Biochemist: The target is a DUF4160 domain-containing protein from Longimicrobium.

Its sequence: MPVVLREDGWKFVIYPNDHPPPHVHVRRAGGIRVKVLLPHSGESVRIVWFRDGPPLEAARAGLLVEKHADVLLAAWERIHGLP

The starting antibody Fv, numbered sequentially along each chain: VH: QVQLKQSGAELMKPGASVKISCKATGYTFTSYAMEWVKQRPGHGLEWIGEIEPHFGERNYNEKFKGKATLTADTSSNTAYMQLSSLTSEDSAVYYCARKPFYIYSGTLRAQIDFWGQGTSVTVSS VL: DIQLTQSPASLSASVGETVTITCRASGNIDGLLAWYQQKQGKSPQLLVYNANELRDGVPSRFSGSGSGTQYSLKINSLQPEDFGNYYCQHLSNGGTTFGGGTKLELK

This is the structural model for those sequences.
Amino acid sequence: MPVVLREDGWKFVIYPNDHPPPHVHVRRAGGIRVKVLLPHSGESVRIVWFRDGPPLEAARAGLLVEKHADVLLAAWERIHGLP
Amino acid sequence: QVQLKQSGAELMKPGASVKISCKATGYTFTSYAMEWVKQRPGHGLEWIGEIEPHFGERNYNEKFKGKATLTADTSSNTAYMQLSSLTSEDSAVYYCARKPFYIYSGTLRAQIDFWGQGTSVTVSS
Amino acid sequence: DIQLTQSPASLSASVGETVTITCRASGNIDGLLAWYQQKQGKSPQLLVYNANELRDGVPSRFSGSGSGTQYSLKINSLQPEDFGNYYCQHLSNGGTTFGGGTKLELK
Repeated sequence: MPVVLREDGWKFVIYPNDHPPPHVHVRRAGGIRVKVLLPHSGESVRIVWFRDGPPLEAARAGLLVEKHADVLLAAWERIHGLP
Repeated sequence: QVQLKQSGAELMKPGASVKISCKATGYTFTSYAMEWVKQRPGHGLEWIGEIEPHFGERNYNEKFKGKATLTADTSSNTAYMQLSSLTSEDSAVYYCARKPFYIYSGTLRAQIDFWGQGTSVTVSS
Repeated sequence: DIQLTQSPASLSASVGETVTITCRASGNIDGLLAWYQQKQGKSPQLLVYNANELRDGVPSRFSGSGSGTQYSLKINSLQPEDFGNYYCQHLSNGGTTFGGGTKLELK
């Protein structure tokens, strides 16, 4: 599982064979799975879907993606060669 | 302007299958989940399932697994629901509806904001 | 998963009365609850989201309240156009859950 960031038990995963638009899989062990579109400058964070956890945890995952958007976008670009 | 336009009414025989379409206009189709909801006359709203059209992820109400199949065609911005092995219990109005998921001021927004006009399916006895 | 129990299932009231419809969740939903109105022969329409926020264009006689597991929709001074069906809705684990509905009828 290609983890690109870890914070407080959260894992942020970008798969090499995922396709645009840029996104990240956010997970906690034994818990919620969230798929989040990576926001470009000025965009709101958008959750595509989530499973195996409450909406509050999905919102927290989204806020963490917003906090780390630049790092995660850079990781997406490094892995896929495009923005 | 967001619009969800559903295919027309269907009169079906028991045991047949039907495929209902829901064409989306006025927004980026692949950025929102599409919900499907059943309503029998005199009954409430019953969630069937959802499809995320970009990644093809599906989530079904357990009651409708094996009954409903959700698909989406991103080239035509159209979502589909197929109902199989029709019985009189499947006679209902079926809605497609859009559900955004986004964070605004720390709050997850996940309410259905736009509904299709509904498709009536009648299964003859 | 979260279940929503609406009460009452039906309610008769006169124009000018104030009514309250309730929605109880089987677990904490943190205010992620919406209310819909459905008039005869029409699609549902969103009235209230995030428990207490009115959608633009909804009359101020409608109000939502609640937290945790207990939520209410209040309609002050009922008008003839307010009769119909009302549903609460909550987001659950990547899906949607509806309450059983409340039919509001003219007495």

All structures and outcomes here are computed predictions, with no experimental measurement behind them.

What does heavy-chain p.Pro100Arg do?

Structural biologist: It is expected to help, and this variant becomes the parent sequence. Neither residue at this CDR-H3 position holds a steady contact with the target. Elsewhere, heavy-chain Glu57 gains a salt bridge to target Arg33, while heavy-chain Phe101 and Ile103 lose backbone hydrogen bonds to target Ile47 and Val45. That trade doesn't clearly explain the benefit.

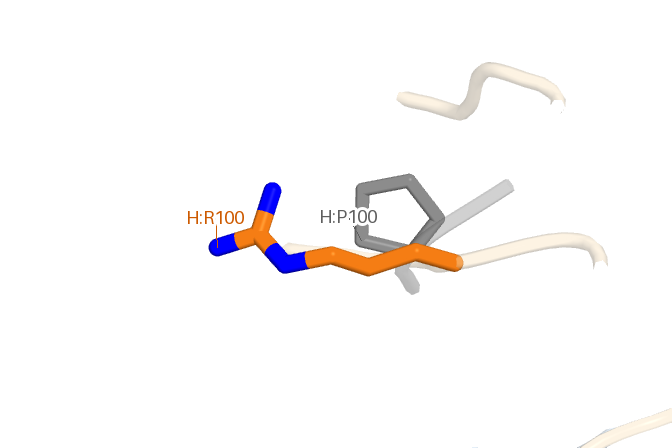
Heavy-chain p.Pro100Arg, with the old side chain gray and the new one orange; target residues, blue in close-ups, are too distant to appear here. Each close-up shows one of several predicted models, with close polar atoms joined by dashes; some don't hold up in repeat predictions, and the text doesn't count them.

Biochemist: What about heavy-chain p.Ser31Tyr/p.Phe55Val with light-chain p.Asn93Ser?

Structural biologist: Together they are expected to hurt badly, leaving no reliable placement on the target. In the parent sequence, heavy-chain Ser31 hydrogen-bonds through its backbone to target Arg46, heavy-chain Phe55 rests against target Tyr15, Asp18 and His25, and light-chain Asn93 makes only glancing contact. No single edit can be blamed.

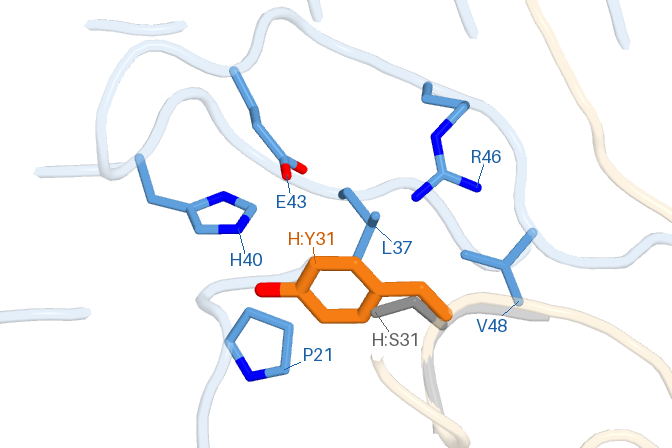
Heavy-chain p.Ser31Tyr, overlaid on the parent's pose, with target Pro21, Leu37, Arg46 and Val48.

Biochemist: And heavy-chain p.Phe101Met?

Structural biologist: This edit is expected to help greatly and is carried forward. In CDR-H3, phenylalanine lies against target Ile47, Val48 and Phe50. Methionine contacts Ile47, Trp49 and Phe50 and restores the backbone hydrogen bond to Ile47. Its flexible, nonpolar side chain may fit this hydrophobic strand while letting the backbones pair. Heavy-chain Tyr102 also gains packing against target Arg46, although heavy-chain Arg100 now brings a like charge near that arginine.

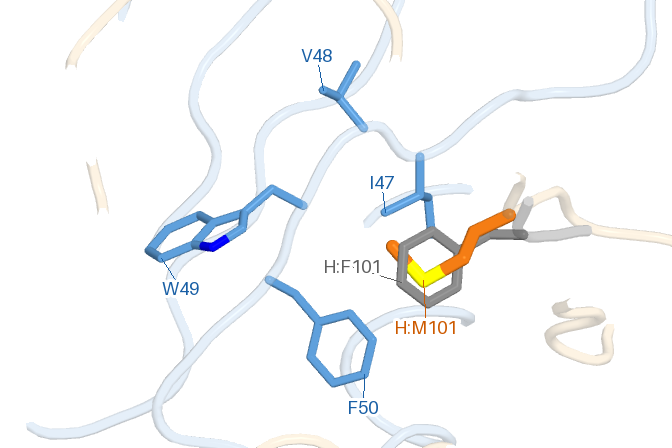
Heavy-chain p.Phe101Met with target Ile47, Val48, Trp49 and Phe50.

Biochemist: How does heavy-chain p.Ala33Leu fare?

Structural biologist: It is expected to hurt severely. The CDR-H1 alanine just grazes target Val48 and Trp49, and with leucine the antibody has no dependable docking position. There is probably too little room for a bulky side chain.

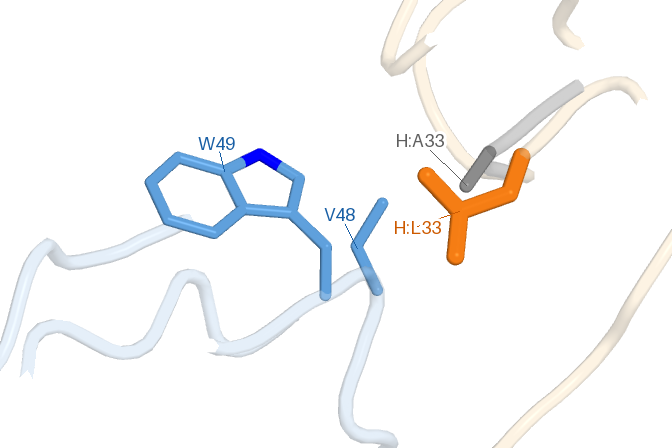
Heavy-chain p.Ala33Leu beside target Val48 and Trp49.

Biochemist: What happens with heavy-chain p.Met101Leu?

Structural biologist: Leucine is expected to hurt, so methionine stays. Contact with target Ile47 and Phe50 survives, but the Trp49 packing and the backbone bond to Ile47 disappear. Phenylalanine lacks these too, suggesting that methionine's unbranched shape matters beyond its hydrophobicity.

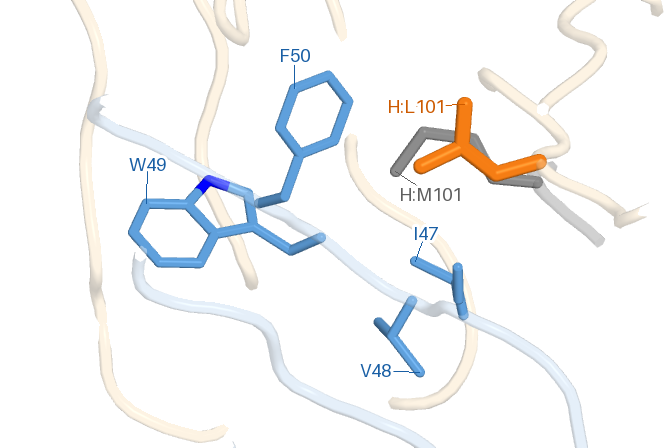
Heavy-chain p.Met101Leu with target Ile47, Val48, Trp49 and Phe50.

Biochemist: And heavy-chain p.Glu57Asp?

Structural biologist: Little change is expected, and the parent sequence keeps glutamate. Both acids at this CDR-H2 position sit against target Trp49, but the shorter one loses the salt bridge to target Arg33. That bridge appears dispensable here.

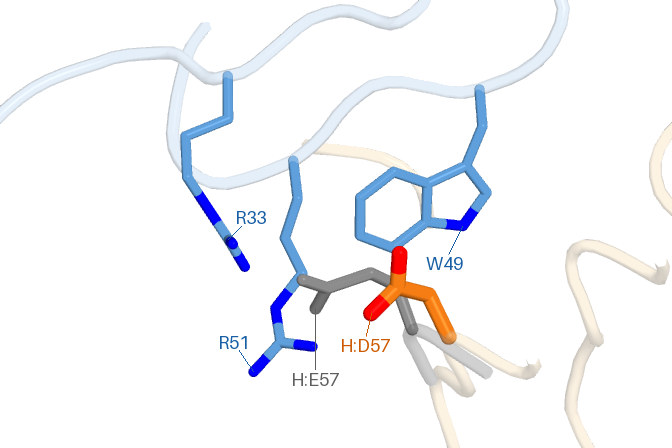
Heavy-chain p.Glu57Asp near target Arg33, Trp49 and Arg51.

Biochemist: What comes of heavy-chain p.Thr30Leu/p.Arg58Ser/p.Leu108Arg?

Structural biologist: The combination is expected to hurt greatly, and its binding geometry is uncertain. Beforehand, heavy-chain Thr30 and Arg58 use their backbones to hydrogen-bond to target Lys35 and Arg51, respectively, while heavy-chain Leu108 covers target Phe50 and Pro55. A charge on that nonpolar patch is a plausible problem, but the variant doesn't isolate it.

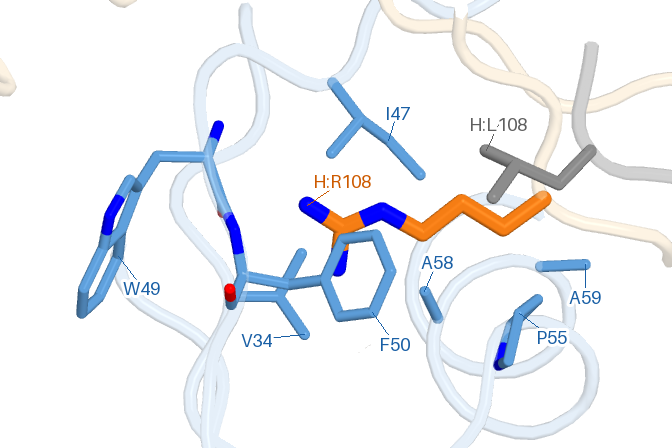
Heavy-chain p.Leu108Arg, overlaid on the parent's pose, with target Ile47, Phe50, Pro55 and Ala59.

Biochemist: How about heavy-chain p.His54Leu?

Structural biologist: That is expected to hurt. Either residue in this CDR-H2 position leans on target His19, but the variant loses the hydrogen bond from the heavy-chain Thr30 backbone to target Lys35. Histidine's polar ring may suit these polar surroundings better, though the direct contacts don't settle it.

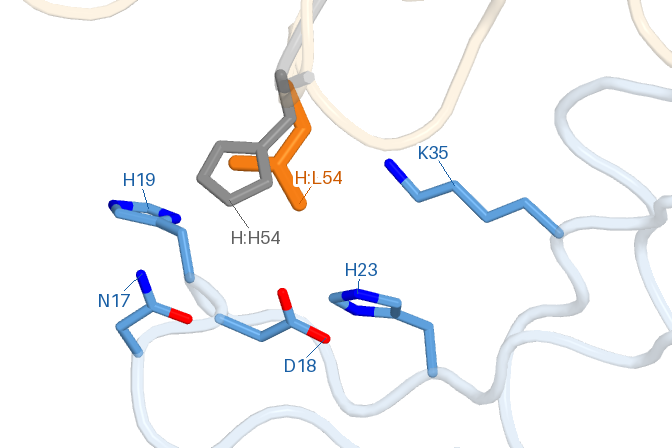
Heavy-chain p.His54Leu with target Asn17, Asp18, His19, His23 and Lys35.

Biochemist: What does heavy-chain p.Glu52Asp do?

Structural biologist: Aspartate is expected to help and joins the parent sequence. This CDR-H2 acid keeps its salt bridge to target Lys35 and its packing against target Trp49, and adds a hydrogen bond to that tryptophan. Heavy-chain Glu50 also gains a salt bridge to target Arg51. The shorter side chain may allow a better polar fit, outweighing losses that include the heavy-chain Thr30 bond.

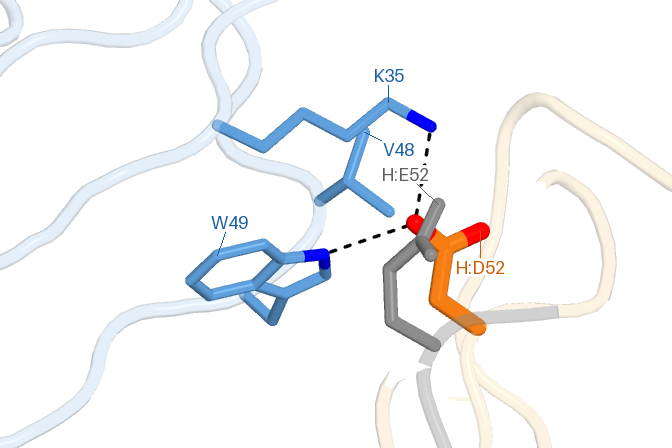
Heavy-chain p.Glu52Asp with target Lys35, Val48 and Trp49.

Biochemist: And heavy-chain p.Ile103Lys?

Structural biologist: It is expected to hurt a great deal, with no convincing complex emerging. The CDR-H3 isoleucine pairs backbones with target Val45 and nestles among target Val45, Ile47, Ala59 and Leu63. Burying lysine's charge in this hydrophobic patch would probably be costly.

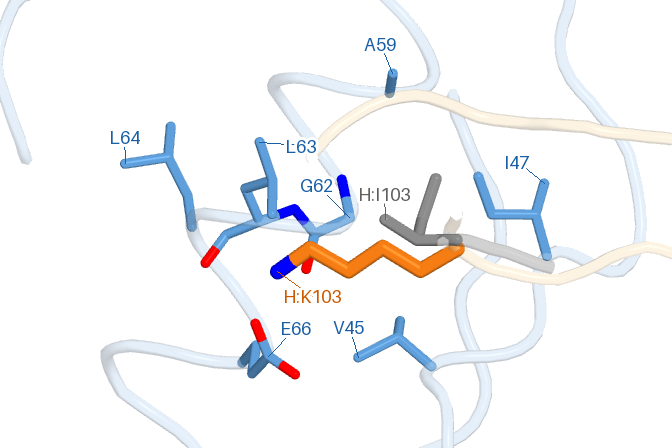
Heavy-chain p.Ile103Lys, overlaid on the parent's pose, with target Val45, Ile47, Ala59 and Leu63.

Biochemist: What about heavy-chain p.Tyr32Phe/p.Tyr102Trp/p.Ile103Val?

Structural biologist: As a set they are expected to help, and all enter the parent sequence. Heavy-chain Phe32 still lies against target Arg46, without tyrosine's hydrogen bond. Heavy-chain Trp102 keeps contact with the same arginine, offering a larger ring that could favor a cation-pi interaction. Heavy-chain Val103 retains the backbone bond to target Val45 and contact with Ala59 and Leu63, but gives up packing against Val45 and Ile47. The credit can't be divided among them.

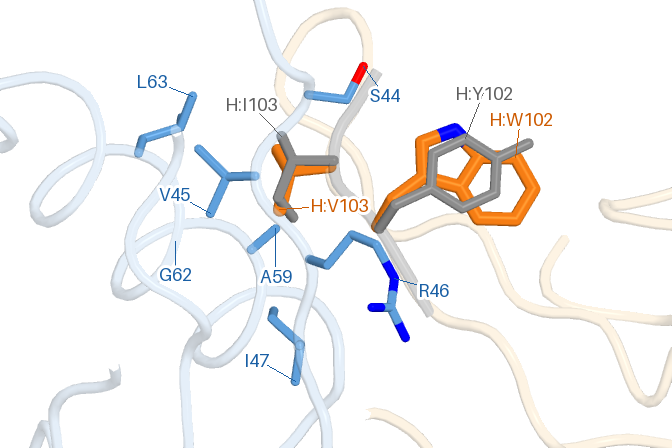
Heavy-chain p.Tyr102Trp/p.Ile103Val with target Val45, Arg46, Ile47, Ala59 and Leu63.

Biochemist: How does heavy-chain p.Ser31Phe/p.Met101Arg with light-chain p.Ser92Thr compare?

Structural biologist: These edits are expected to hurt substantially. Heavy-chain Phe31 adds packing against target Pro21 and Leu37, while light-chain Thr92 loses a faint contact with target Pro55. Heavy-chain Arg101 keeps the backbone bond to target Ile47 and bonds to the Val48 backbone, but abandons Trp49 and Phe50. The heavy-chain Glu50 salt bridge and Asp52 hydrogen bond also go. Losing methionine's nonpolar packing may matter, although the edits aren't separated.

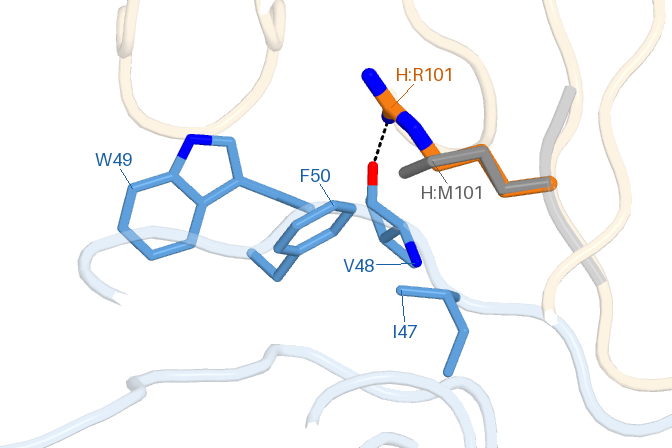
Heavy-chain p.Met101Arg with target Ile47, Val48, Trp49 and Phe50.

Biochemist: And heavy-chain p.Ala33Ser?

Structural biologist: It is expected neither to help nor to hurt, so alanine remains. Serine turns a light touch on target Val48 into a hydrogen bond to its backbone, with no clear benefit. Alongside the leucine result, this suggests that small size is what counts here.

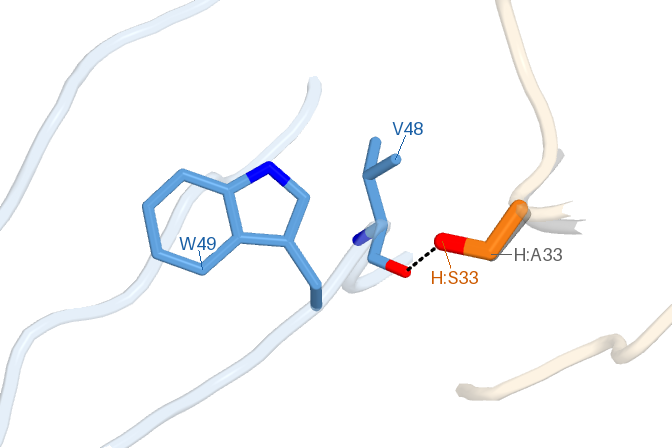
Heavy-chain p.Ala33Ser beside target Val48 and Trp49.

Biochemist: What does heavy-chain p.Thr107Trp do?

Structural biologist: No real difference is expected, and the edit is left out. Threonine skims target Ala59, and even tryptophan only brushes target Leu56 and Ala59. This CDR-H3 position seems peripheral.

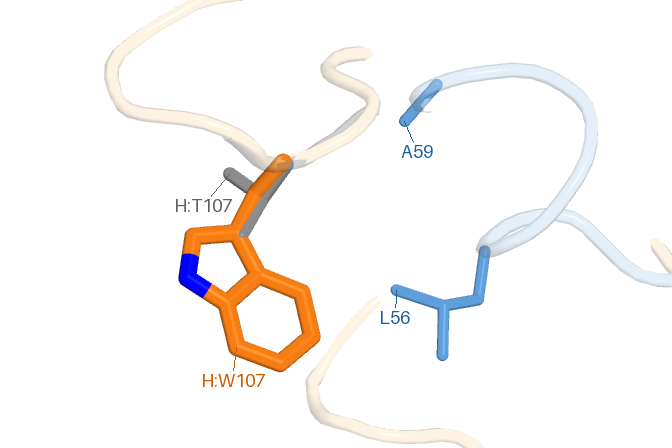
Heavy-chain p.Thr107Trp near target Leu56 and Ala59.

Biochemist: What about heavy-chain p.Thr30Leu alone?

Structural biologist: The variant is expected to match the parent sequence, which stays as it is. Both residues make only marginal contact with target Pro20 and Pro21. That points toward the other edits in the earlier combination containing this one, though the parent sequence has changed since then.

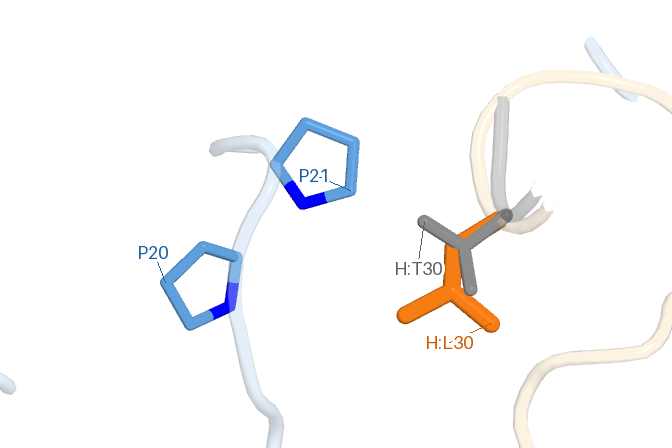
Heavy-chain p.Thr30Leu beside target Pro20 and Pro21.

Biochemist: How does heavy-chain p.Phe55Tyr fare?

Structural biologist: The expected effect is about neutral, and phenylalanine is retained. Tyrosine preserves the packing against target Asp18 and His19 and adds hydrogen bonds to the Asp18 side chain and the backbone from Asn17 to His19. Those bonds may merely replace ones made with water.

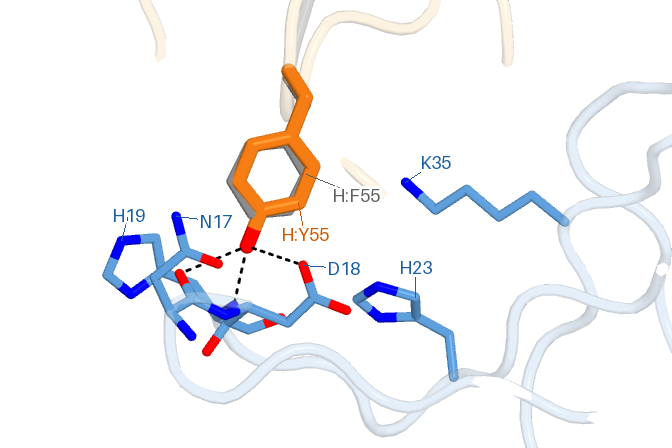
Heavy-chain p.Phe55Tyr with target Asn17, Asp18, His19, His23 and Lys35.

Biochemist: And heavy-chain p.Val103Ala?

Structural biologist: Alanine is expected to hurt, so valine stays. The backbone bond to target Val45 persists, as does contact with target Ala59 and Leu63, now joined by Gly62. The contacts show no obvious loss, but a methyl group probably fills this hydrophobic patch less well.

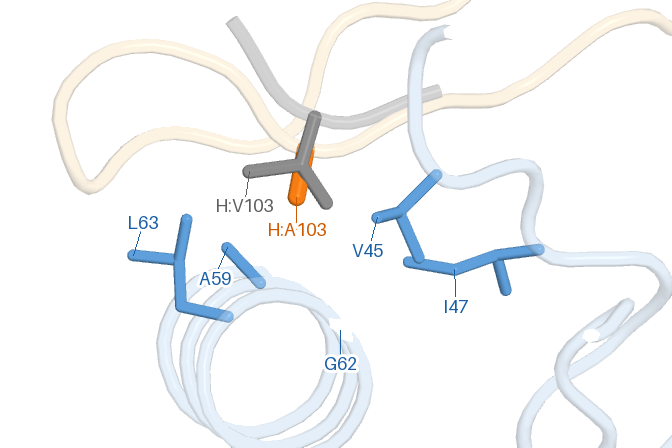
Heavy-chain p.Val103Ala with target Val45, Ile47, Ala59, Gly62 and Leu63.

Biochemist: Which design comes out best overall?

Structural biologist: The one carrying heavy-chain p.Tyr32Phe/p.Glu52Asp/p.Pro100Arg/p.Phe101Met/p.Tyr102Trp/p.Ile103Val, with the light chain unchanged. Relative to the start, these edits are expected to help greatly, and the interface is modelled with confidence.

Its sequence: VH: QVQLKQSGAELMKPGASVKISCKATGYTFTSFAMEWVKQRPGHGLEWIGEIDPHFGERNYNEKFKGKATLTADTSSNTAYMQLSSLTSEDSAVYYCARKRMWVYSGTLRAQIDFWGQGTSVTVSS VL: DIQLTQSPASLSASVGETVTITCRASGNIDGLLAWYQQKQGKSPQLLVYNANELRDGVPSRFSGSGSGTQYSLKINSLQPEDFGNYYCQHLSNGGTTFGGGTKLELK

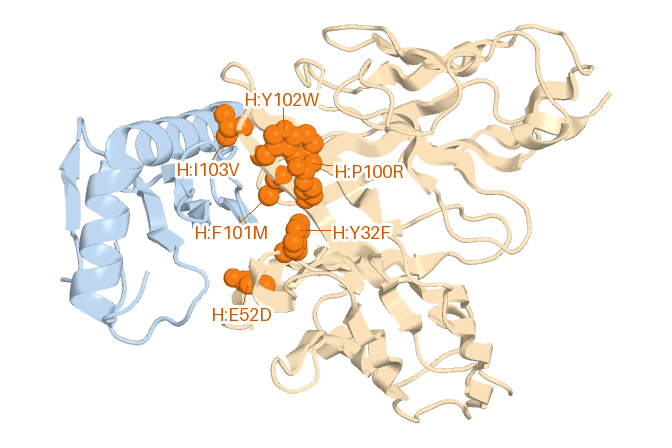
The whole final complex, with the target pale blue, the binder pale orange and side chains that differ from the start as orange spheres.

Biochemist: So what does this target want from a binder?

Structural biologist: The predictions favor a CDR-H3 that pairs its backbone with target Val45 and Ile47 and covers the nonpolar surface nearby. In the heavy chain, that means methionine at 101 against target Ile47, Trp49 and Phe50, and valine or isoleucine at 103 against target Ala59 and Leu63. Heavy-chain Leu108, with light-chain Leu32 and Leu91, covers the patch formed by target Phe50 and Pro55.

Around that core, they favor aromatic rings at heavy-chain 32 and 102 against target Arg46, aspartate at heavy-chain 52 for target Lys35 and Trp49, and histidine at heavy-chain 54 with an aromatic neighbor at 55 beside target His19. Arginine is preferred to proline at heavy-chain 100, for unclear reasons.

They argue against bulk at heavy-chain 33, leucine or phenylalanine at 101, and lysine or alanine at 103. Arginine at heavy-chain 101 or 108 is suspect too, though seen only alongside other edits. Extra hydrogen bonds from heavy-chain 33 or 55, and larger side chains at 30 or 107, bring no predicted gain.